User: What surface of the target does this minibinder cover? The target is an endonuclease from Synergistaceae: MIAGIDPGRWKTGVAFAEGGGELLFSAIVPSEKAEVLVSAFKSGEWGALDRWGLEGEIKNIAGLTAEKIYVGGGTSSKEFTKNFPLEYITVDEYGTTLAARKIYWRLHRPRGIMKLIPTSLRTPPRNVDDLAAYAIILKACAD

The starting binder is: SSPAERRARRKARILYEIMKRIRLLRSGKVSEKEAERIKSEIRELTYPLGILELADEAAAAAAANQ

Predicted complex (target, then binder):
Amino acid sequence: MIAGIDPGRWKTGVAFAEGGGELLFSAIVPSEKAEVLVSAFKSGEWGALDRWGLEGEIKNIAGLTAEKIYVGGGTSSKEFTKNFPLEYITVDEYGTTLAARKIYWRLHRPRGIMKLIPTSLRTPPRNVDDLAAYAIILKACAD
Amino acid sequence: SSPAERRARRKARILYEIMKRIRLLRSGKVSEKEAERIKSEIRELTYPLGILELADEAAAAAAANQ
Repeated sequence: MIAGIDPGRWKTGVAFAEGGGELLFSAIVPSEKAEVLVSAFKSGEWGALDRWGLEGEIKNIAGLTAEKIYVGGGTSSKEFTKNFPLEYITVDEYGTTLAARKIYWRLHRPRGIMKLIPTSLRTPPRNVDDLAAYAIILKACAD
Repeated sequence: SSPAERRARRKARILYEIMKRIRLLRSGKVSEKEAERIKSEIRELTYPLGILELADEAAAAAAANQ
């Protein structure tokens, strides 16, 4: 499977996709708990991430290996990656915040009058750092 | 009044405020600076609307369970 990571000062997004780009599982991990995320990548045991799960199901990634790992190149990237023990590819994260909002509304289709509101004006009712990590995967795979 | 009825009234008020602002944007009678301010206000309004919709979905799911 493919993994994407969006390191942030306060929140770290992570997403897992299959080779065709389908989202399997996503989470937002508090950046102060980044060692849990790193440990999961080292062991290939993902269960500790379930408490922060947002999209998909943890069972979808059970027993799978992250064969490609993409990391956003933002200001928090250096702090995250200095202790990251696996091979990864840095991805320019320009535009991934807007893409994350579009992905949210694709997964959670608006109903009624909300459909008349352009995506750029519809604020998702939760943080979408996990979908920014997924957008990093999609951006990397499109290039 | 019930929590569901209170949520419905707040949603209706928020939708009214959103639609008022969308009509202003579509009018073509606002400056670029005013348009950006209005867009920011719409983004601020859609957040609580989404929260109320999630609360309604959670209430419906709870009512479906025993």

Advisor: It covers a largely hydrophobic stretch of short helices and loops, from the target's Ile113 to Pro125. The binder's second helix makes most of the contacts, with help from the first. All structures and binding outcomes here are computed, not measured. Each trial modifies the best design so far, called the template.

User: The binder's Leu15, in the first helix, rests on the target's Ile113. Would Leu15Phe make binding worse or better?

Advisor: Better, by prediction, so it enters the template. Phe15 keeps Ile113 and reaches the target's Leu116, perhaps covering more hydrophobic surface. The binder's Leu49 also replaces Met19 against Ile113.

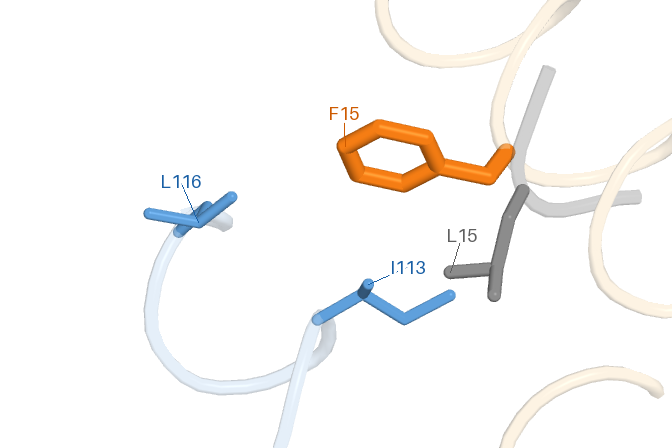
Leu15Phe beside Ile113 and Leu116, with the old side chain gray, the new one orange and target residues blue. Each close-up shows one of several predicted models, with close polar atoms joined by dashes; the text follows the consensus of the predictions, so the two can differ.

User: In the second helix, Arg43 lies near the target's Arg101, packs against Leu121 and hydrogen-bonds to Ser120's backbone and Thr123. Ile51 touches the target's Pro125. Does Arg43Ile/Ile51Trp bind more tightly?

Advisor: No, predicted binding is far weaker, with no reliable pose. Isoleucine cannot hydrogen-bond through its side chain, and tryptophan may crowd Pro125; either could be responsible.

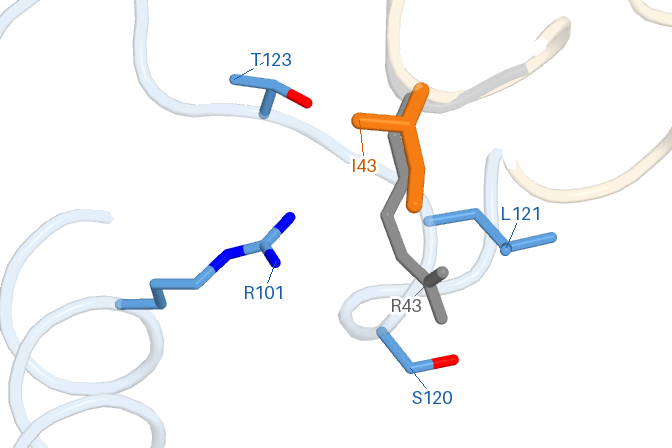
Arg43Ile with the target's Arg101, Ser120, Leu121 and Thr123.

User: Phe15 contacts the target's Ile113 and Leu116, and Ile51 its Pro125. With Phe15Met/Ile51Val, would the binder hold more firmly?

Advisor: No, about as firmly in the model, so the template stays. Met15 keeps only Ile113, Val51 still meets Pro125, and the binder's Thr46 gains the target's Met114. The Leu116 contact seems dispensable in this combination.

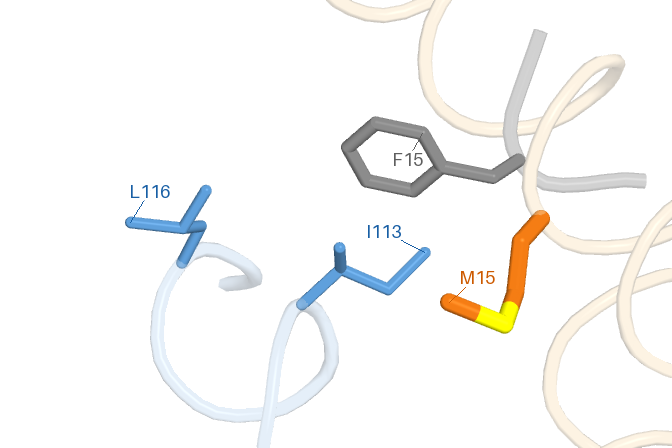
Phe15Met with the target's Ile113 and Leu116.

User: Gly50, in the second helix, only grazes the target's Met114 and Pro125. Does Gly50Ala hurt binding?

Advisor: Yes, it is predicted to hurt. Ala50 does pack against Pro125, but even a methyl group may keep the helix from settling as closely.

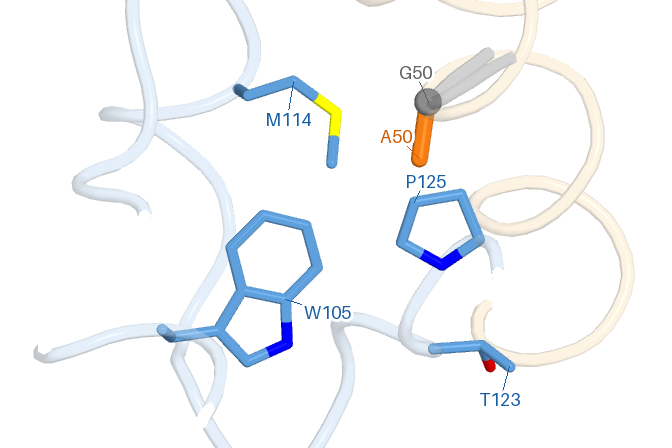
Gly50Ala with the target's Trp105, Met114, Thr123 and Pro125.

User: Neighboring Leu49 lies against the target's Ile113 and Met114. Would Leu49Phe be worse or better?

Advisor: Much worse, the prediction says, and the binder finds no convincing placement. A rigid ring probably fits poorly in the space leucine fills.

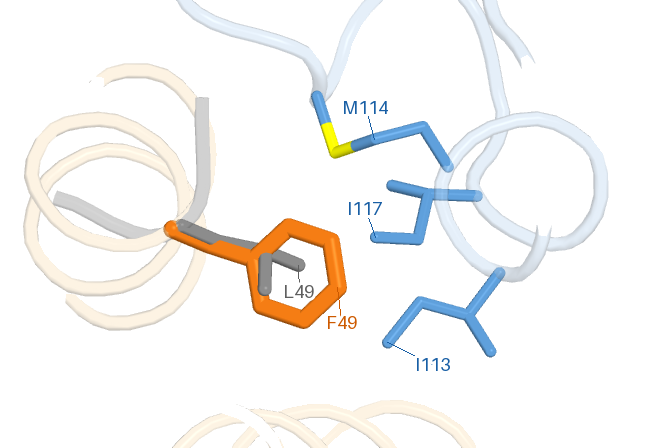
Leu49Phe laid onto the earlier pose, with the target's Ile113, Met114 and Ile117.

User: Glu53, farther along that helix, brushes the target's Arg111, Ile113 and Met114. Does Glu53Phe bind more tightly?

Advisor: Yes, modelled binding is tighter, and the change is kept. Phe53 packs against all three, while the binder's Leu49 leaves Ile113. A ring plausibly suits both the hydrophobic pair and arginine's long side chain.

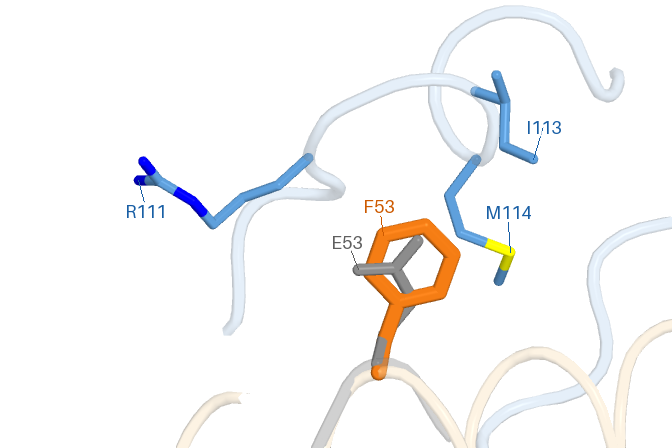
Glu53Phe with the target's Arg111, Ile113 and Met114.

User: Arg43 contacts the target's Ser120, Leu121 and Thr123, close to the like charge of Arg101. Would Arg43Trp give a firmer hold?

Advisor: No, the expected hold is far less firm. Trp43 keeps the hydrogen bonds and packing, removes the like charge, and the binder's Ile22 gains Leu121. These contacts do not explain the loss.

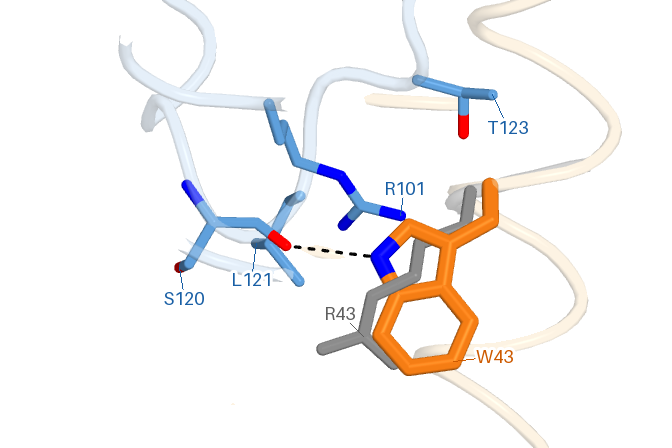
Arg43Trp with the target's Arg101, Ser120, Leu121 and Thr123.

User: Ile18, in the first helix, touches the target's Ile117, while Phe53 covers Arg111, Ile113 and Met114. Does Ile18Met/Phe53Ile hurt?

Advisor: Yes, severely in the prediction. Met18 retains Ile117, but Ile53 merely skims Met114. The binder's Leu49 regains Ile113 and its Glu57 forms a salt bridge with Arg111, evidently too little compensation. Losing the ring is a likely cause, though Met18 may contribute.

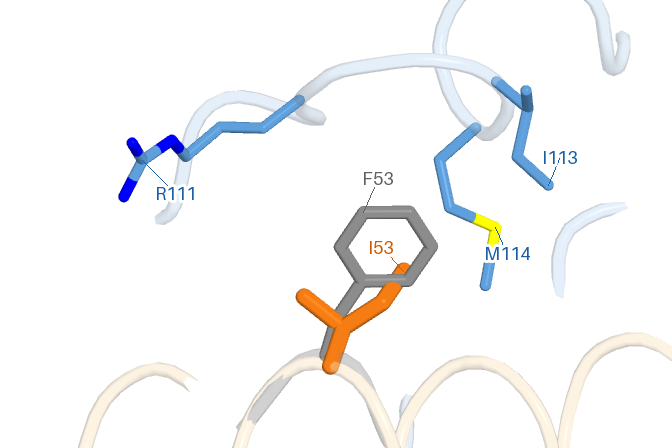
Phe53Ile with the target's Arg111, Ile113 and Met114.

User: Ile42, in the second helix, sits on the target's Leu121, and Ile51 on Pro125. Would Ile42Asp/Ile51Val worsen or improve binding?

Advisor: Predicted binding worsens sharply, leaving no dependable pose. Val51 was tolerated earlier alongside Met15, so suspicion falls on Asp42, which would press a charge against leucine.

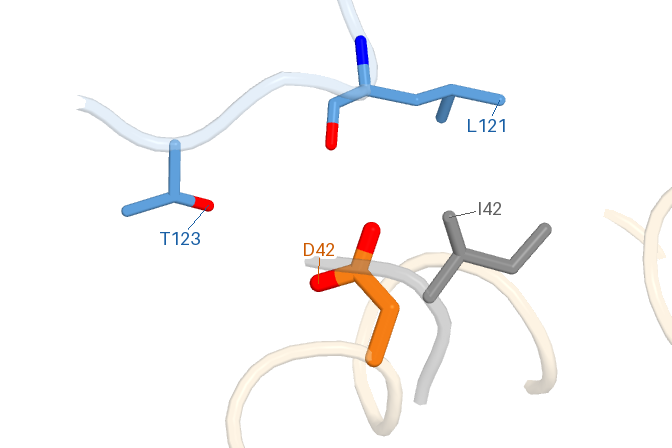
Ile42Asp laid onto the earlier pose, with the target's Leu121 and Thr123.

User: The binder's Ile51 and Leu54 both contact the target's Pro125. Is Ile51Val/Leu54Phe a tighter binder?

Advisor: No, it is computed to be much weaker, and its position is uncertain. Phe54 may be too bulky here, although the pair is not separated.

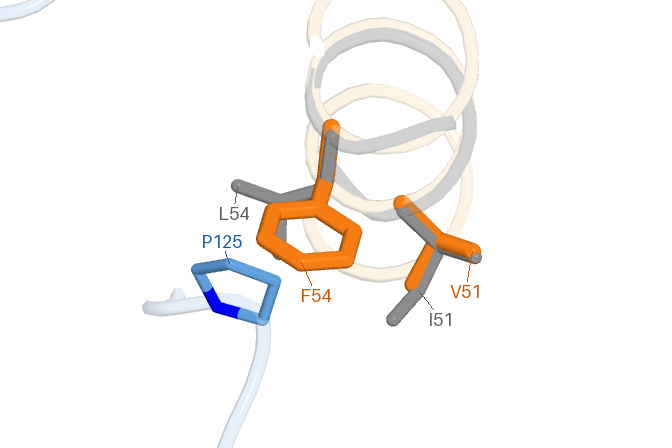
Ile51Val/Leu54Phe with the target's Pro125.

User: Thr46, in the second helix, packs against the target's Ile117 and Arg122 and hydrogen-bonds to Thr123 and the backbones of Leu121 and Thr123. Would Thr46Asp grip more firmly?

Advisor: No, far less firmly by prediction, without a settled pose. Burying a carboxylate among hydrophobic groups and backbone atoms is probably costly.

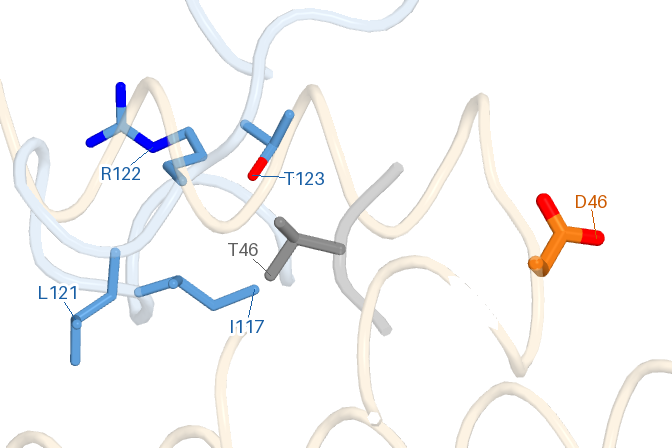
Thr46Asp laid onto the earlier pose, with the target's Ile117, Leu121, Arg122 and Thr123.

User: Ile14, in the first helix, has no lasting target contact, and Ile51 touches Pro125. Does Ile14Leu/Ile51Arg hurt binding?

Advisor: No, it is predicted to help, and both changes carry forward. Arg51 still packs against the target's Pro125 and adds a hydrogen bond to its backbone. That may explain the gain, but Leu14, still without steady contact, could help indirectly.

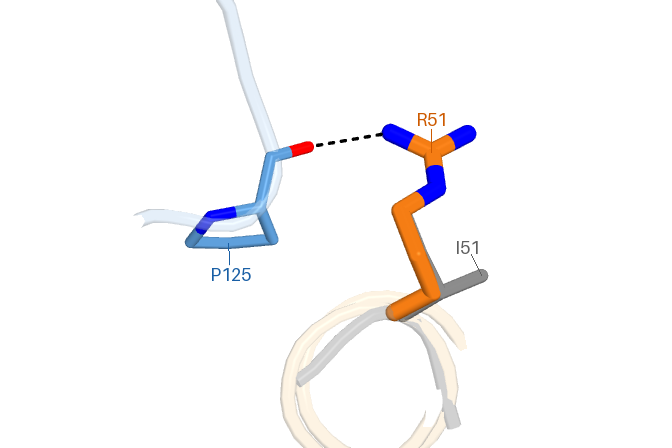
Ile51Arg with the target's Pro125.

User: Arg43 and Thr46 both hydrogen-bond to the target's Ser120 to Thr123 stretch and pack along it. Would Arg43Gln/Thr46Val be worse or better?

Advisor: Neither, in the model, so the template is unchanged. Gln43 makes only glancing contacts, while Val46 packs against the target's Ile117, Arg122 and Thr123. The hydrogen bonds appear replaceable, though a gain at one position could mask a loss at the other.

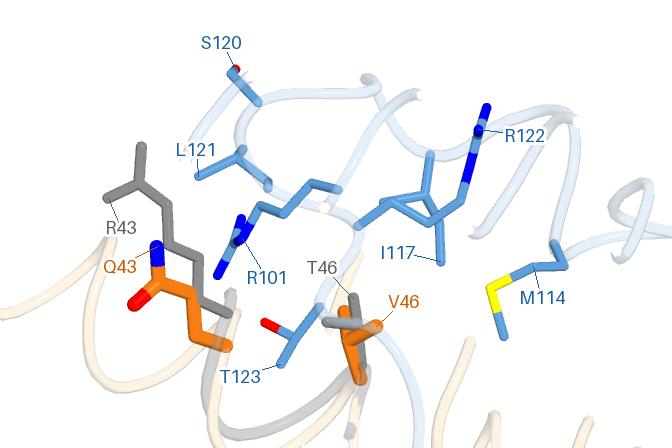
Arg43Gln/Thr46Val with the target's Arg101, Met114, Ile117 and Ser120 through Thr123.

User: Glu41, in the second helix, makes no steady target contact, and Thr46 has its packing and hydrogen bonds. Does Glu41Val/Thr46Val bind more tightly?

Advisor: Yes, predicted binding is tighter, and both join the template. Val46, similar in shape to threonine but nonpolar, contacts the target's Met114, Ile117, Arg122 and Thr123, which may suit this enclosed spot. Val41 gains no steady contact, yet its contribution cannot be excluded.

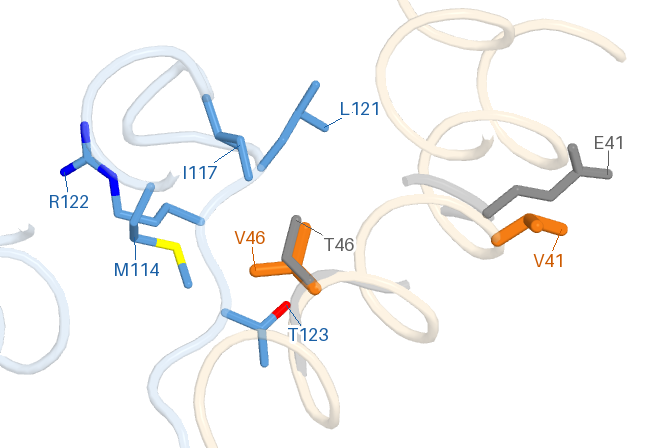
Glu41Val/Thr46Val with the target's Met114, Ile117, Leu121, Arg122 and Thr123.

User: Ile18 rests on the target's Ile117, and Arg51 packs and hydrogen-bonds at Pro125. Would Ile18Gln/Arg51Ile hold on more firmly?

Advisor: No, the modelled hold is much weaker, with no trustworthy pose. Ile51 gives up the hydrogen bond, but earlier templates managed with it, so polar Gln18 facing Ile117 seems the larger problem.

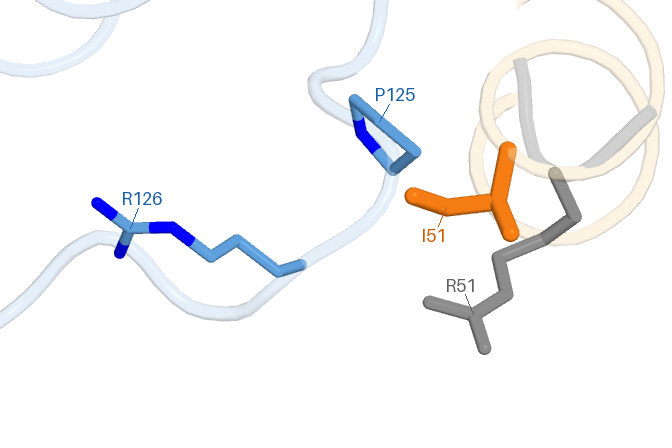
Arg51Ile laid onto the earlier pose, with the target's Pro125 and Arg126.

User: Phe15 spans the target's Ile113 and Leu116, with Arg51 still at Pro125. Does Phe15Thr/Arg51Tyr hurt?

Advisor: Yes, predicted binding drops steeply. Tyr51 preserves the packing and hydrogen bond, while Thr15 touches only Ile113. Methionine also lacked Leu116 without such a drop, so threonine's smallness and polarity, or tyrosine's bulk, may matter more.

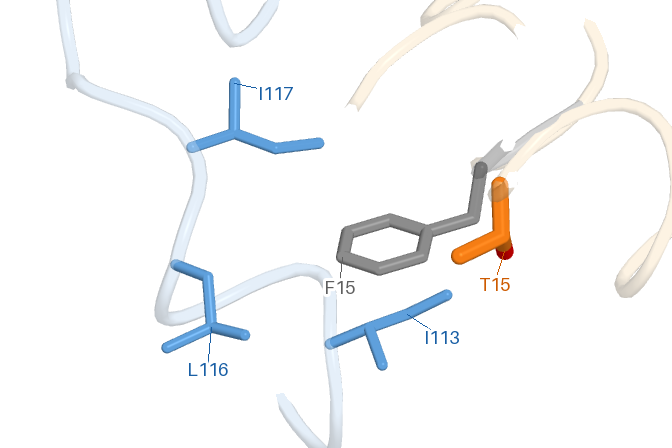
Phe15Thr with the target's Ile113, Leu116 and Ile117.

User: Val46 nestles among the target's Met114, Ile117, Arg122 and Thr123. Would Val46Leu make binding worse or better?

Advisor: Far worse, as computed, and no clear pose emerges. Leucine is also hydrophobic, but probably too long for a space that accepts threonine and valine.

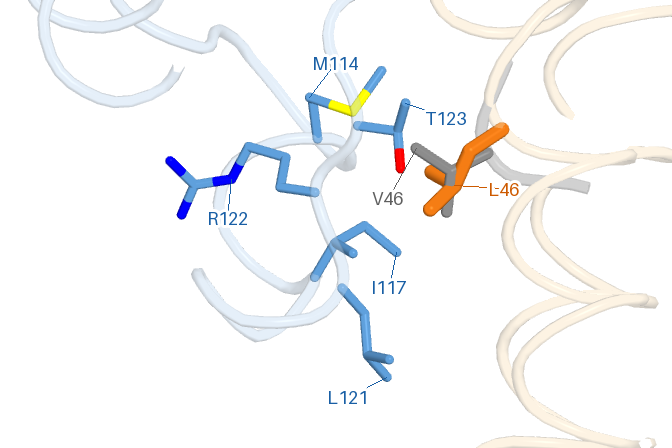
Val46Leu with the target's Met114, Ile117, Leu121, Arg122 and Thr123.

User: Which design comes out best overall?

Advisor: The one carrying Ile14Leu/Leu15Phe/Glu41Val/Thr46Val/Ile51Arg/Glu53Phe, predicted to bind far better than the start, with a confidently modelled interface: SSPAERRARRKARLFYEIMKRIRLLRSGKVSEKEAERIKSVIRELVYPLGRLFLADEAAAAAAANQ

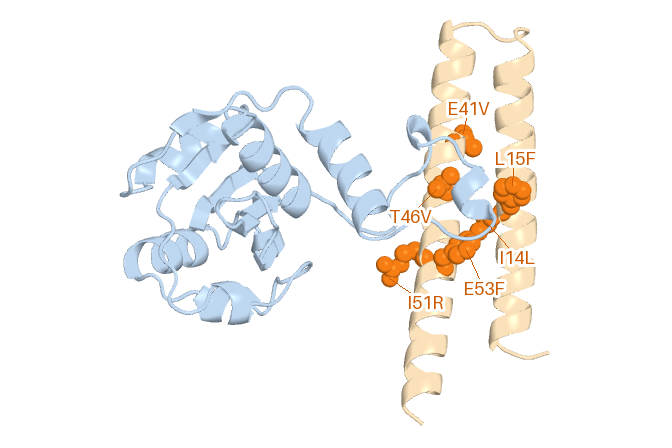
The final complex, with the target pale blue, the binder pale orange and side chains that differ from the start as orange spheres.

User: What does this target want from a binder?

Advisor: The predictions favor closely fitted hydrophobic side chains. At the center, binder position 46 suits a small branched residue such as valine, with leucine at 49 and glycine at 50. Phenylalanine at 15 and 53 covers the region around the target's Ile113. Paired changes suggest keeping Ile18 against the target's Ile117, Ile42 against Leu121, and Leu54 against Pro125, where Arg51 adds a backbone hydrogen bond. Arg43 is worth retaining despite its like-charged neighbor, although glutamine is tolerated alongside Val46.

The predictions argue against extra bulk at 46, 49 and 50, tryptophan at 43 and aspartate at 46. Less certainly, they disfavor a ring at 54 and polar or charged residues at 15, 18 and 42.